# Substitutions in a minibinder against a Massilia transporter associated domain

The target was a transporter associated domain-containing protein from Massilia, and the sequence shown may be just one domain of it. All structures and effects on binding described here were computed rather than measured, so they may be mistaken.

Target sequence: MAAGSWLLDGDLPLARLRELLGIGLALPGEASGAYQTLAGFVLEQLGHMPAASDRFVWERYRFEVVDMDRHRIDRVLVSELGEAGGTAPAQPR

Starting minibinder, 85 residues: MSDEEIWDAVFADPELLAAYEAIVREADRGGPESEYAVVKAVAHLEGLALQRPSLSYDEVQRLMDSLMDALDEYLRVYRPRRRRR

The site on the target included helical Leu43, the adjoining loop from Gly47 to Pro50, and a charged region where Asp11 lay near Arg70, His71 and Arg72. Target Gln36 offered another polar surface. The binder faced this site with helices 3 and 4. Each variant carried one substitution in the binder and was compared with the parent, meaning the best design up to that point.

## p.Leu48Arg

The p.Leu48Arg variant was a poorer predicted binder than the starting design. Leu48, on binder helix 3, had only grazed target Gln36, and arginine made similarly faint contact with Gln36 and Gly33. The new charge found no partner, but such sparse contacts do not explain the decline.

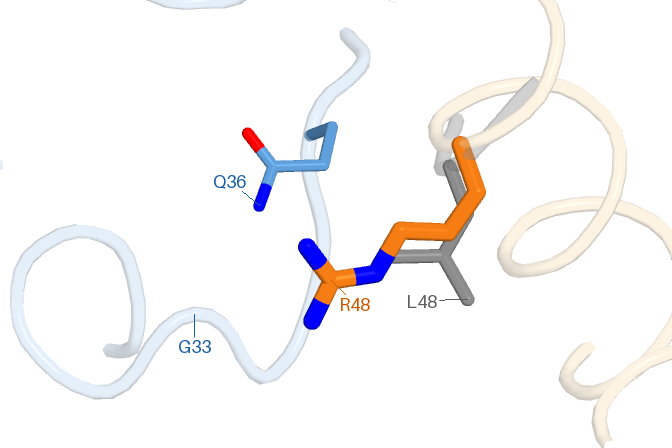
The p.Leu48Arg substitution beside target Gly33 and Gln36, with the old side chain gray, the new one orange and target residues blue. Each close-up shows one of several predicted models, with close polar atoms joined by dashes; only those that persist from model to model count as bonds in the text.

## p.Lys40Arg

With p.Lys40Arg, predicted binding was essentially unchanged. Lys40, on binder helix 3, lay against target Leu43 and formed a salt bridge with target Glu44, and arginine did the same. Both side chains have a long stem ending in a positive charge, which probably made them interchangeable here. The parent kept its lysine.

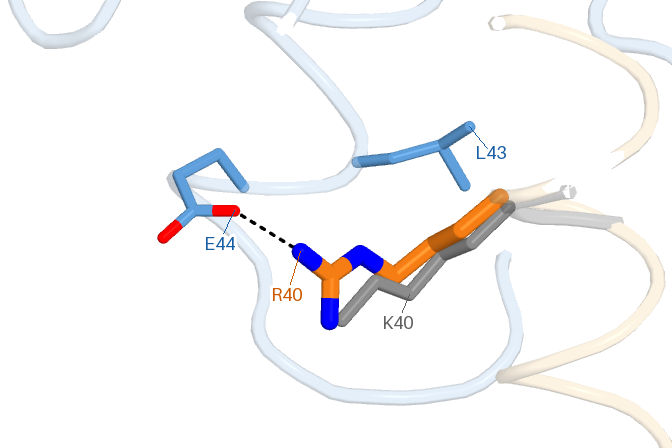
The p.Lys40Arg substitution with target Leu43 and Glu44.

## p.Glu46Ile

The p.Glu46Ile substitution was predicted to impair binding severely. Glu46, on binder helix 3, had formed a salt bridge with target Arg72 while sitting close to the like charge of target Asp11. Isoleucine removed that possible repulsion, but it cannot pair with arginine, and the variant could not be placed reliably on the target. Its contacts are therefore unknown, although the result suggests that the salt bridge was worth more than the nearby acid cost.

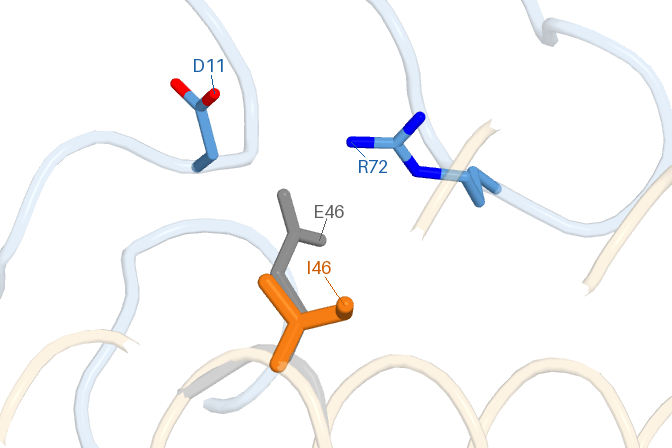
The p.Glu46Ile substitution near target Asp11 and Arg72, with the variant superimposed on the parent's pose.

## p.Met64Glu

The modelled interaction got weaker with p.Met64Glu. Met64, on binder helix 4, had rested against target Arg72, and glutamate kept that contact while adding a salt bridge. Elsewhere, binder Tyr36 gained a hydrogen bond to the backbone of target Gly47, binder Asp72 gained one to target His71, and binder Leu48 settled against target Gln36.

These gains do not account for a decline. Possibly Arg72, already paired with binder Glu46, offered too little to repay the cost of stripping water from another carboxylate.

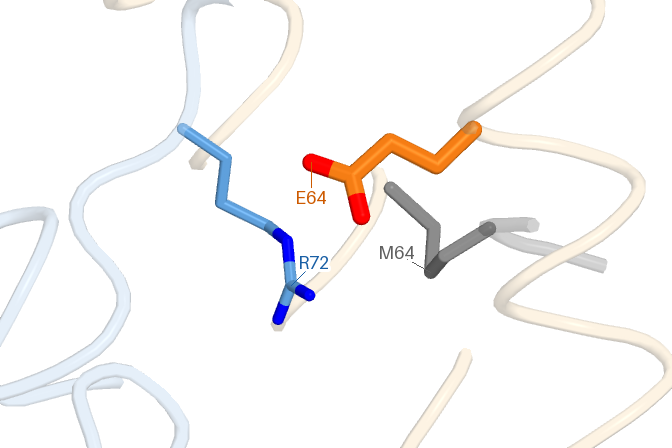
The p.Met64Glu substitution with target Arg72.

## p.Met68Glu

The p.Met68Glu variant was a much better predicted binder and became the new parent. Met68, on binder helix 4, had lain across target Arg70, His71 and Arg72. Glutamate preserved that packing and added hydrogen bonds to both the backbone and the side chain of His71. Binder Val42 also came against target Arg72, and binder Leu71 against target His71.

A carboxylate accepts hydrogen bonds far better than methionine's sulfur, and the flanking arginines probably made its charge welcome. The same exchange had been unfavorable at binder position 64, so the precise placement of the acid appeared to matter.

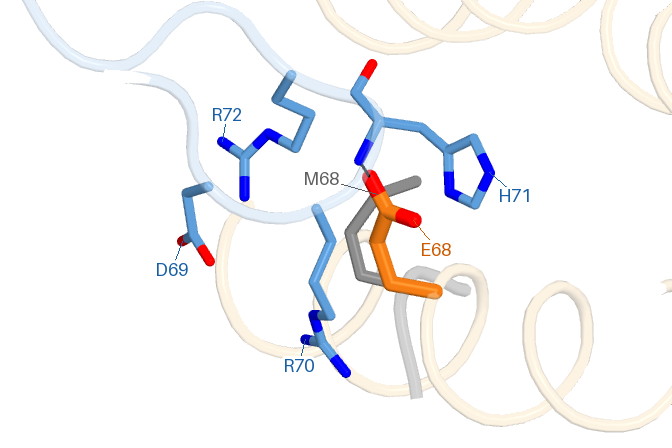
The p.Met68Glu substitution with target Asp69, Arg70, His71 and Arg72.

## p.Leu71Val

Introducing p.Leu71Val into the new parent was predicted to impair binding. Leu71, on binder helix 4, had leaned on target His71, which the shorter valine hardly reached. Binder Val42 lost its contact with target Arg72, and binder Gln61 lost its hydrogen bond to target Asp11. New hydrogen bonds, from the binder Glu68 backbone to target Arg70 and from binder Asp72 to target His71, apparently did not make up for the looser fit.

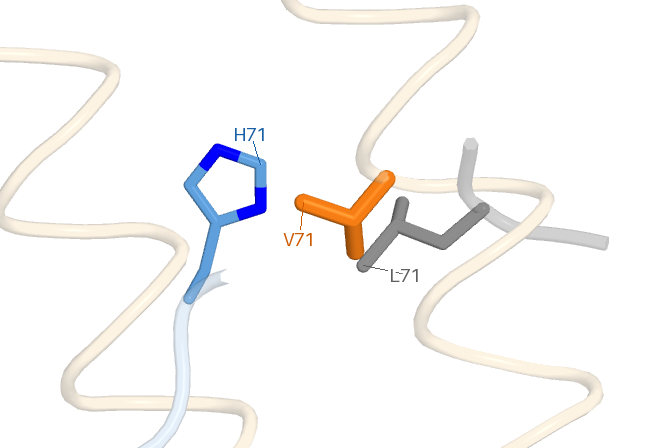
The p.Leu71Val substitution with target His71.

## p.Leu75Asn

The p.Leu75Asn substitution made no appreciable difference to the modelled interaction and was not retained. Leu75, on binder helix 4, only brushed target His71 in this parent, as did asparagine. The position was probably too peripheral for the switch from nonpolar to polar to matter.

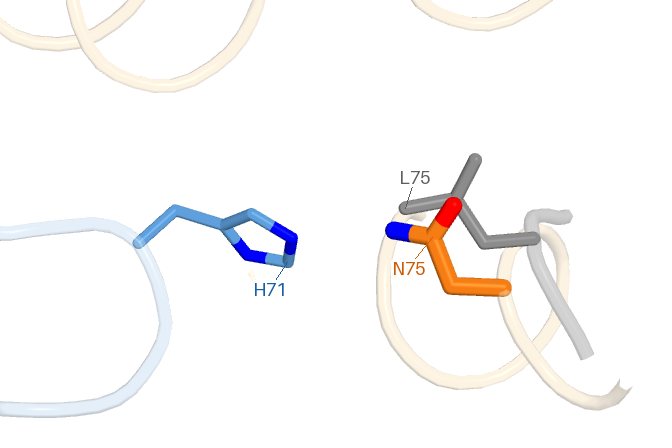
The p.Leu75Asn substitution with target His71.

## p.Lys40Ile

Predicted binding stayed about level with p.Lys40Ile, and the parent was kept. By this stage binder Lys40 lay against target Leu43 without its earlier salt bridge to Glu44. Isoleucine made only marginal contact with Leu43, while binder Gln51 gained contact with target Gln36. Together with the arginine variant, this suggested that position 40 tolerated quite different side chains and did not need a charge.

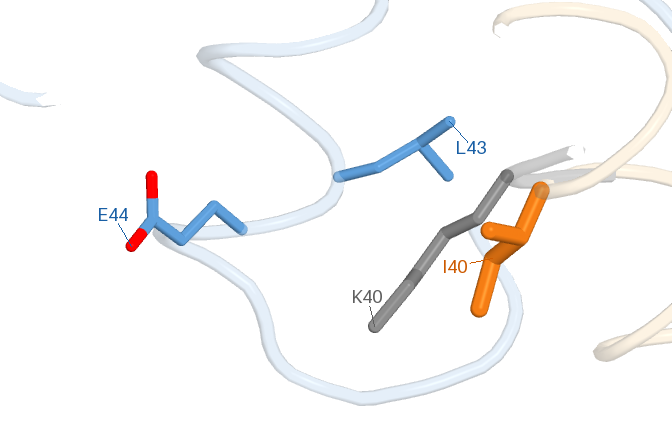
The p.Lys40Ile substitution with target Leu43 and Glu44.

## p.Leu71Tyr

With p.Leu71Tyr, the modelled interaction became weaker. Tyrosine still rested on target His71, as leucine had, but binder Val42 lost its contact with target Arg72. Since the smaller valine had also fared worse and lost the same contact, leucine's size and shape may have been what let the neighboring binder residues seat well.

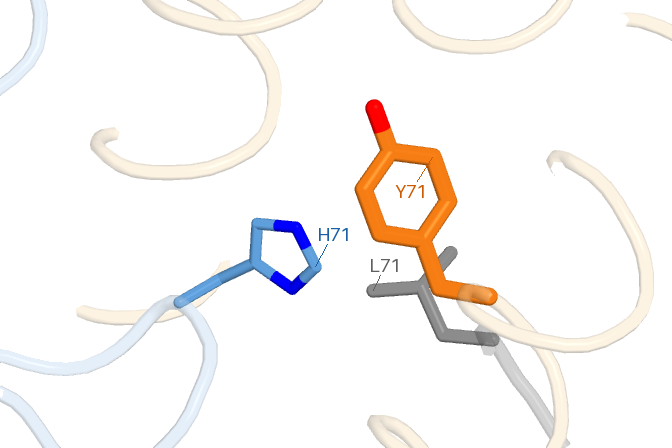
The p.Leu71Tyr substitution with target His71.

## p.Asp65Asn

The p.Asp65Asn variant was about as good a predicted binder as the parent and did not replace it. Asp65, on binder helix 4, had formed a salt bridge with target Arg70, whereas the neutral asparagine only skimmed Arg70 and Arg72. That bridge seemed dispensable, perhaps because other acids on the same helix lay within reach of Arg70.

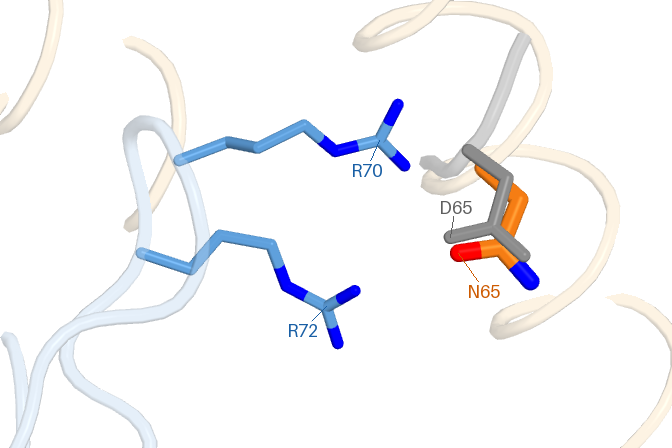
The p.Asp65Asn substitution with target Arg70 and Arg72.

## p.Glu68Gln

The p.Glu68Gln substitution was predicted to impair binding. Like binder Glu68, glutamine lay against target Arg70 and Arg72 and hydrogen bonded to the His71 backbone, but it gave up the packing and hydrogen bond with the His71 side chain. Binder Asp72 picked up a hydrogen bond to that histidine, while binder Val42 lost contact with target Arg72. Glutamine is nearly the same shape as glutamate, so the comparison pointed to the charged carboxylate itself as the useful feature.

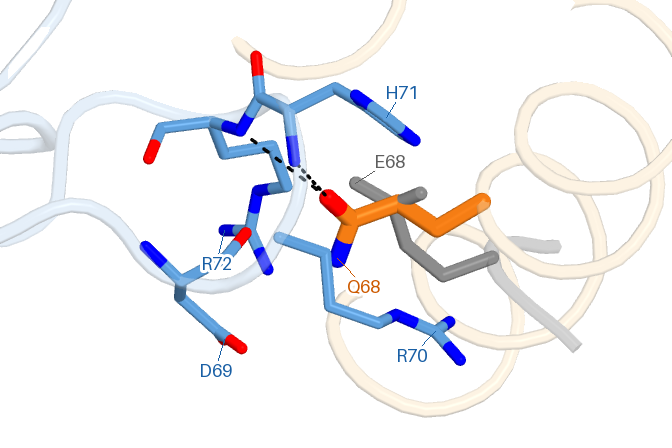
The p.Glu68Gln substitution with target Asp69, Arg70, His71 and Arg72.

## p.Tyr36His

A far poorer predicted binder resulted from p.Tyr36His. Tyr36, on binder helix 3, had spread across target Leu43, Gly47, His48 and Met49 and hydrogen bonded to the Leu43 backbone. Histidine kept that bond and added one to the His48 backbone, but it no longer packed against Leu43 or Met49.

Binder Val39, Val42 and Tyr57 also lost their packing with target His71, Arg72 and Asp11, respectively, although binder Glu68 and Asp72 gained hydrogen bonds. The larger ring's coverage of nonpolar surface probably mattered more than the added polar contacts.

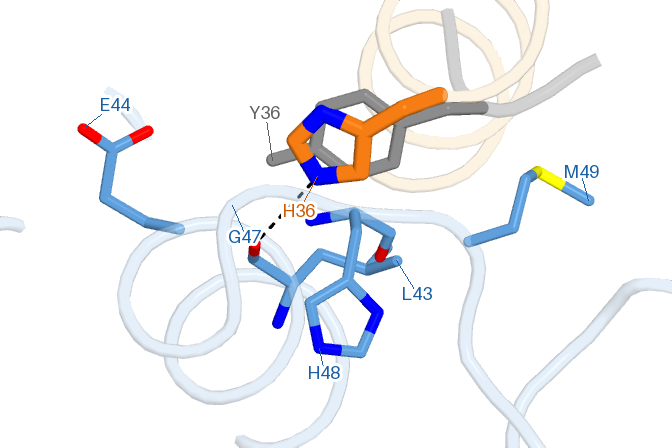
The p.Tyr36His substitution with target Leu43, Glu44, Gly47, His48 and Met49.

## p.Glu68Arg

The modelled interaction got much weaker with p.Glu68Arg. Arginine lost the hydrogen bonds that binder Glu68 had made with target His71, and it kept packing only with target Arg72, bringing like charges together. Binder Val42 lost contact with that target arginine, and binder Tyr57 and Gln61 lost packing and hydrogen bonding, respectively, with target Asp11. Repulsion plausibly unsettled the whole region. Position 68 thus did best with an acid, less well with neutral side chains and very poorly with a base.

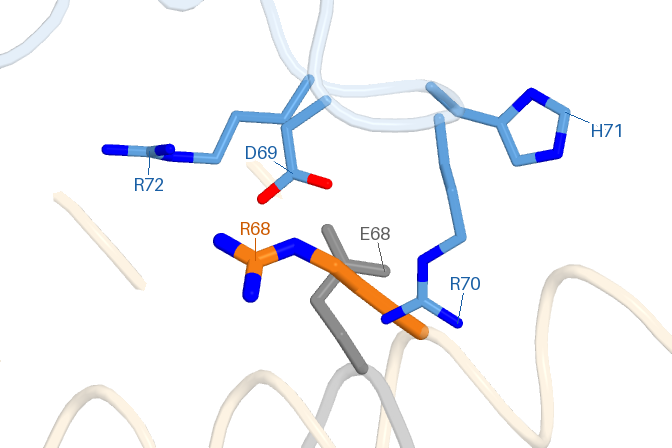
The p.Glu68Arg substitution with target Asp69, Arg70, His71 and Arg72.

## p.Gln61Arg

The p.Gln61Arg variant was a poorer predicted binder. Gln61, on binder helix 4, had hydrogen bonded to both Asp11 and Arg72 of the target, and arginine scarcely contacted either. An amide can donate to an acid and accept from a base at once. Arginine only donates, and any attraction to Asp11 may have been offset by the neighboring positive charge.

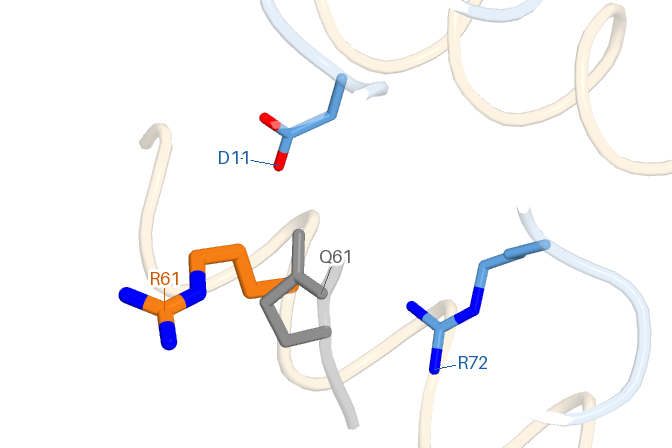
The p.Gln61Arg substitution with target Asp11 and Arg72.

## p.His44Arg

The p.His44Arg substitution was predicted to improve binding and was carried forward. His44, on binder helix 3, had hydrogen bonded to target Gln36 in the parent, whereas arginine made only glancing contact with it. The contacts leave this gain unexplained. Arginine's greater tendency to form helices could have contributed, but that is conjecture.

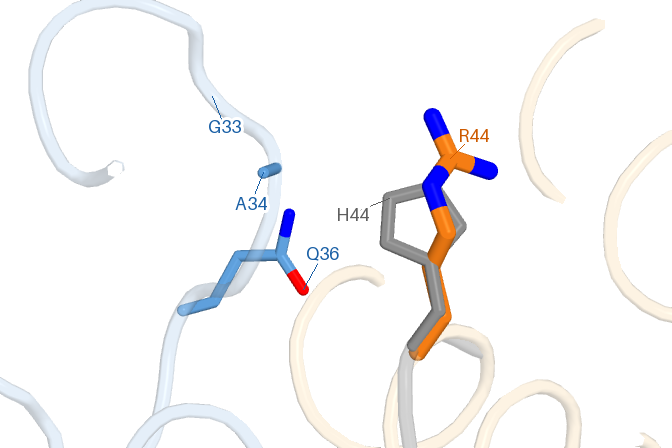
The p.His44Arg substitution with target Gly33, Ala34 and Gln36.

## p.Met64Trp

With p.Met64Trp, the modelled interaction was far weaker than that of the updated parent. Binder Met64 had contacted target Arg72, and tryptophan reached Arg70 as well. However, binder Val38, Val39 and Val42 lost their contacts with target His71, Pro50 and Arg72, respectively. The bulky ring may have propped helix 3 away from the target. With glutamate also unfavorable, this position seemed to suit a flexible, uncharged side chain of moderate size.

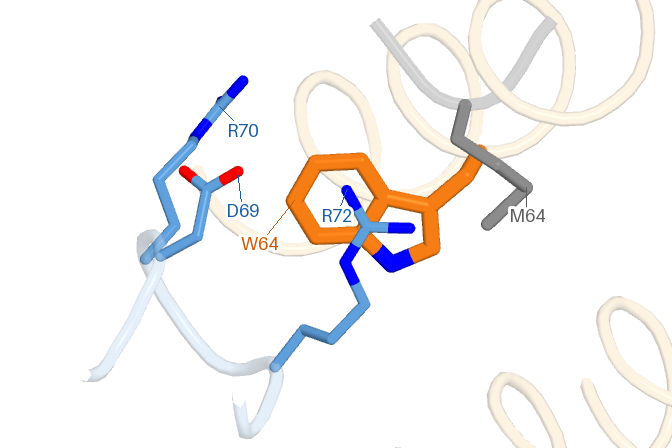
The p.Met64Trp substitution with target Asp69, Arg70 and Arg72.

## The resulting design

The best design overall was p.His44Arg/p.Met68Glu. It was a far better predicted binder than the starting design, and its interface was modelled with confidence.

Final sequence: MSDEEIWDAVFADPELLAAYEAIVREADRGGPESEYAVVKAVARLEGLALQRPSLSYDEVQRLMDSLEDALDEYLRVYRPRRRRR

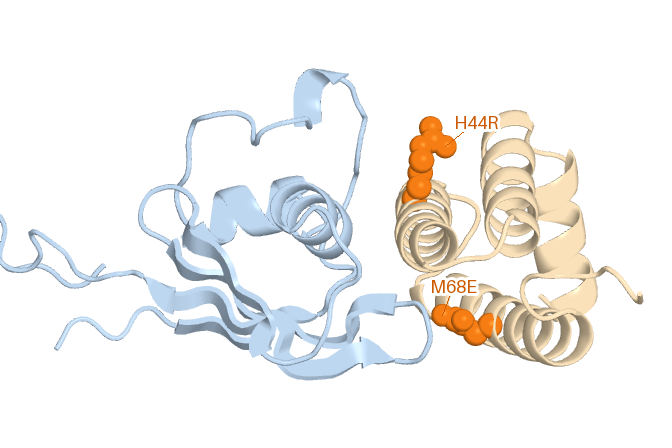
The whole final complex, with the target pale blue, the binder pale orange and the side chains that differ from the start as orange spheres.

## What the predictions favored for this target

The predictions favored acids at specific points around target His71 and Arg72: binder Glu68 hydrogen bonding to the histidine, and binder Glu46 pairing with the arginine. Binder Gln61 supplied a neutral amide between target Asp11 and Arg72. On the nonpolar patch around target Leu43 and Met49, a large aromatic side chain, binder Tyr36, was preferred. Medium-sized hydrophobic side chains fitted best at binder Met64, against target Arg72, and binder Leu71, against target His71. Binder Val38, Val39 and Val42 added packing but were never substituted themselves.

Arginine was favored over histidine at binder position 44 for unclear reasons, while positions 40, 65 and 75 tolerated the substitutions tried. The predictions argued against arginine at binder positions 48, 61 and 68, removing the acid at 46 or 68, shrinking the ring at 36, charge or bulk at 64, and a smaller or larger side chain at 71. An added salt bridge or hydrogen bond did not reliably help, and the more dependable guide was whether the surrounding packing survived.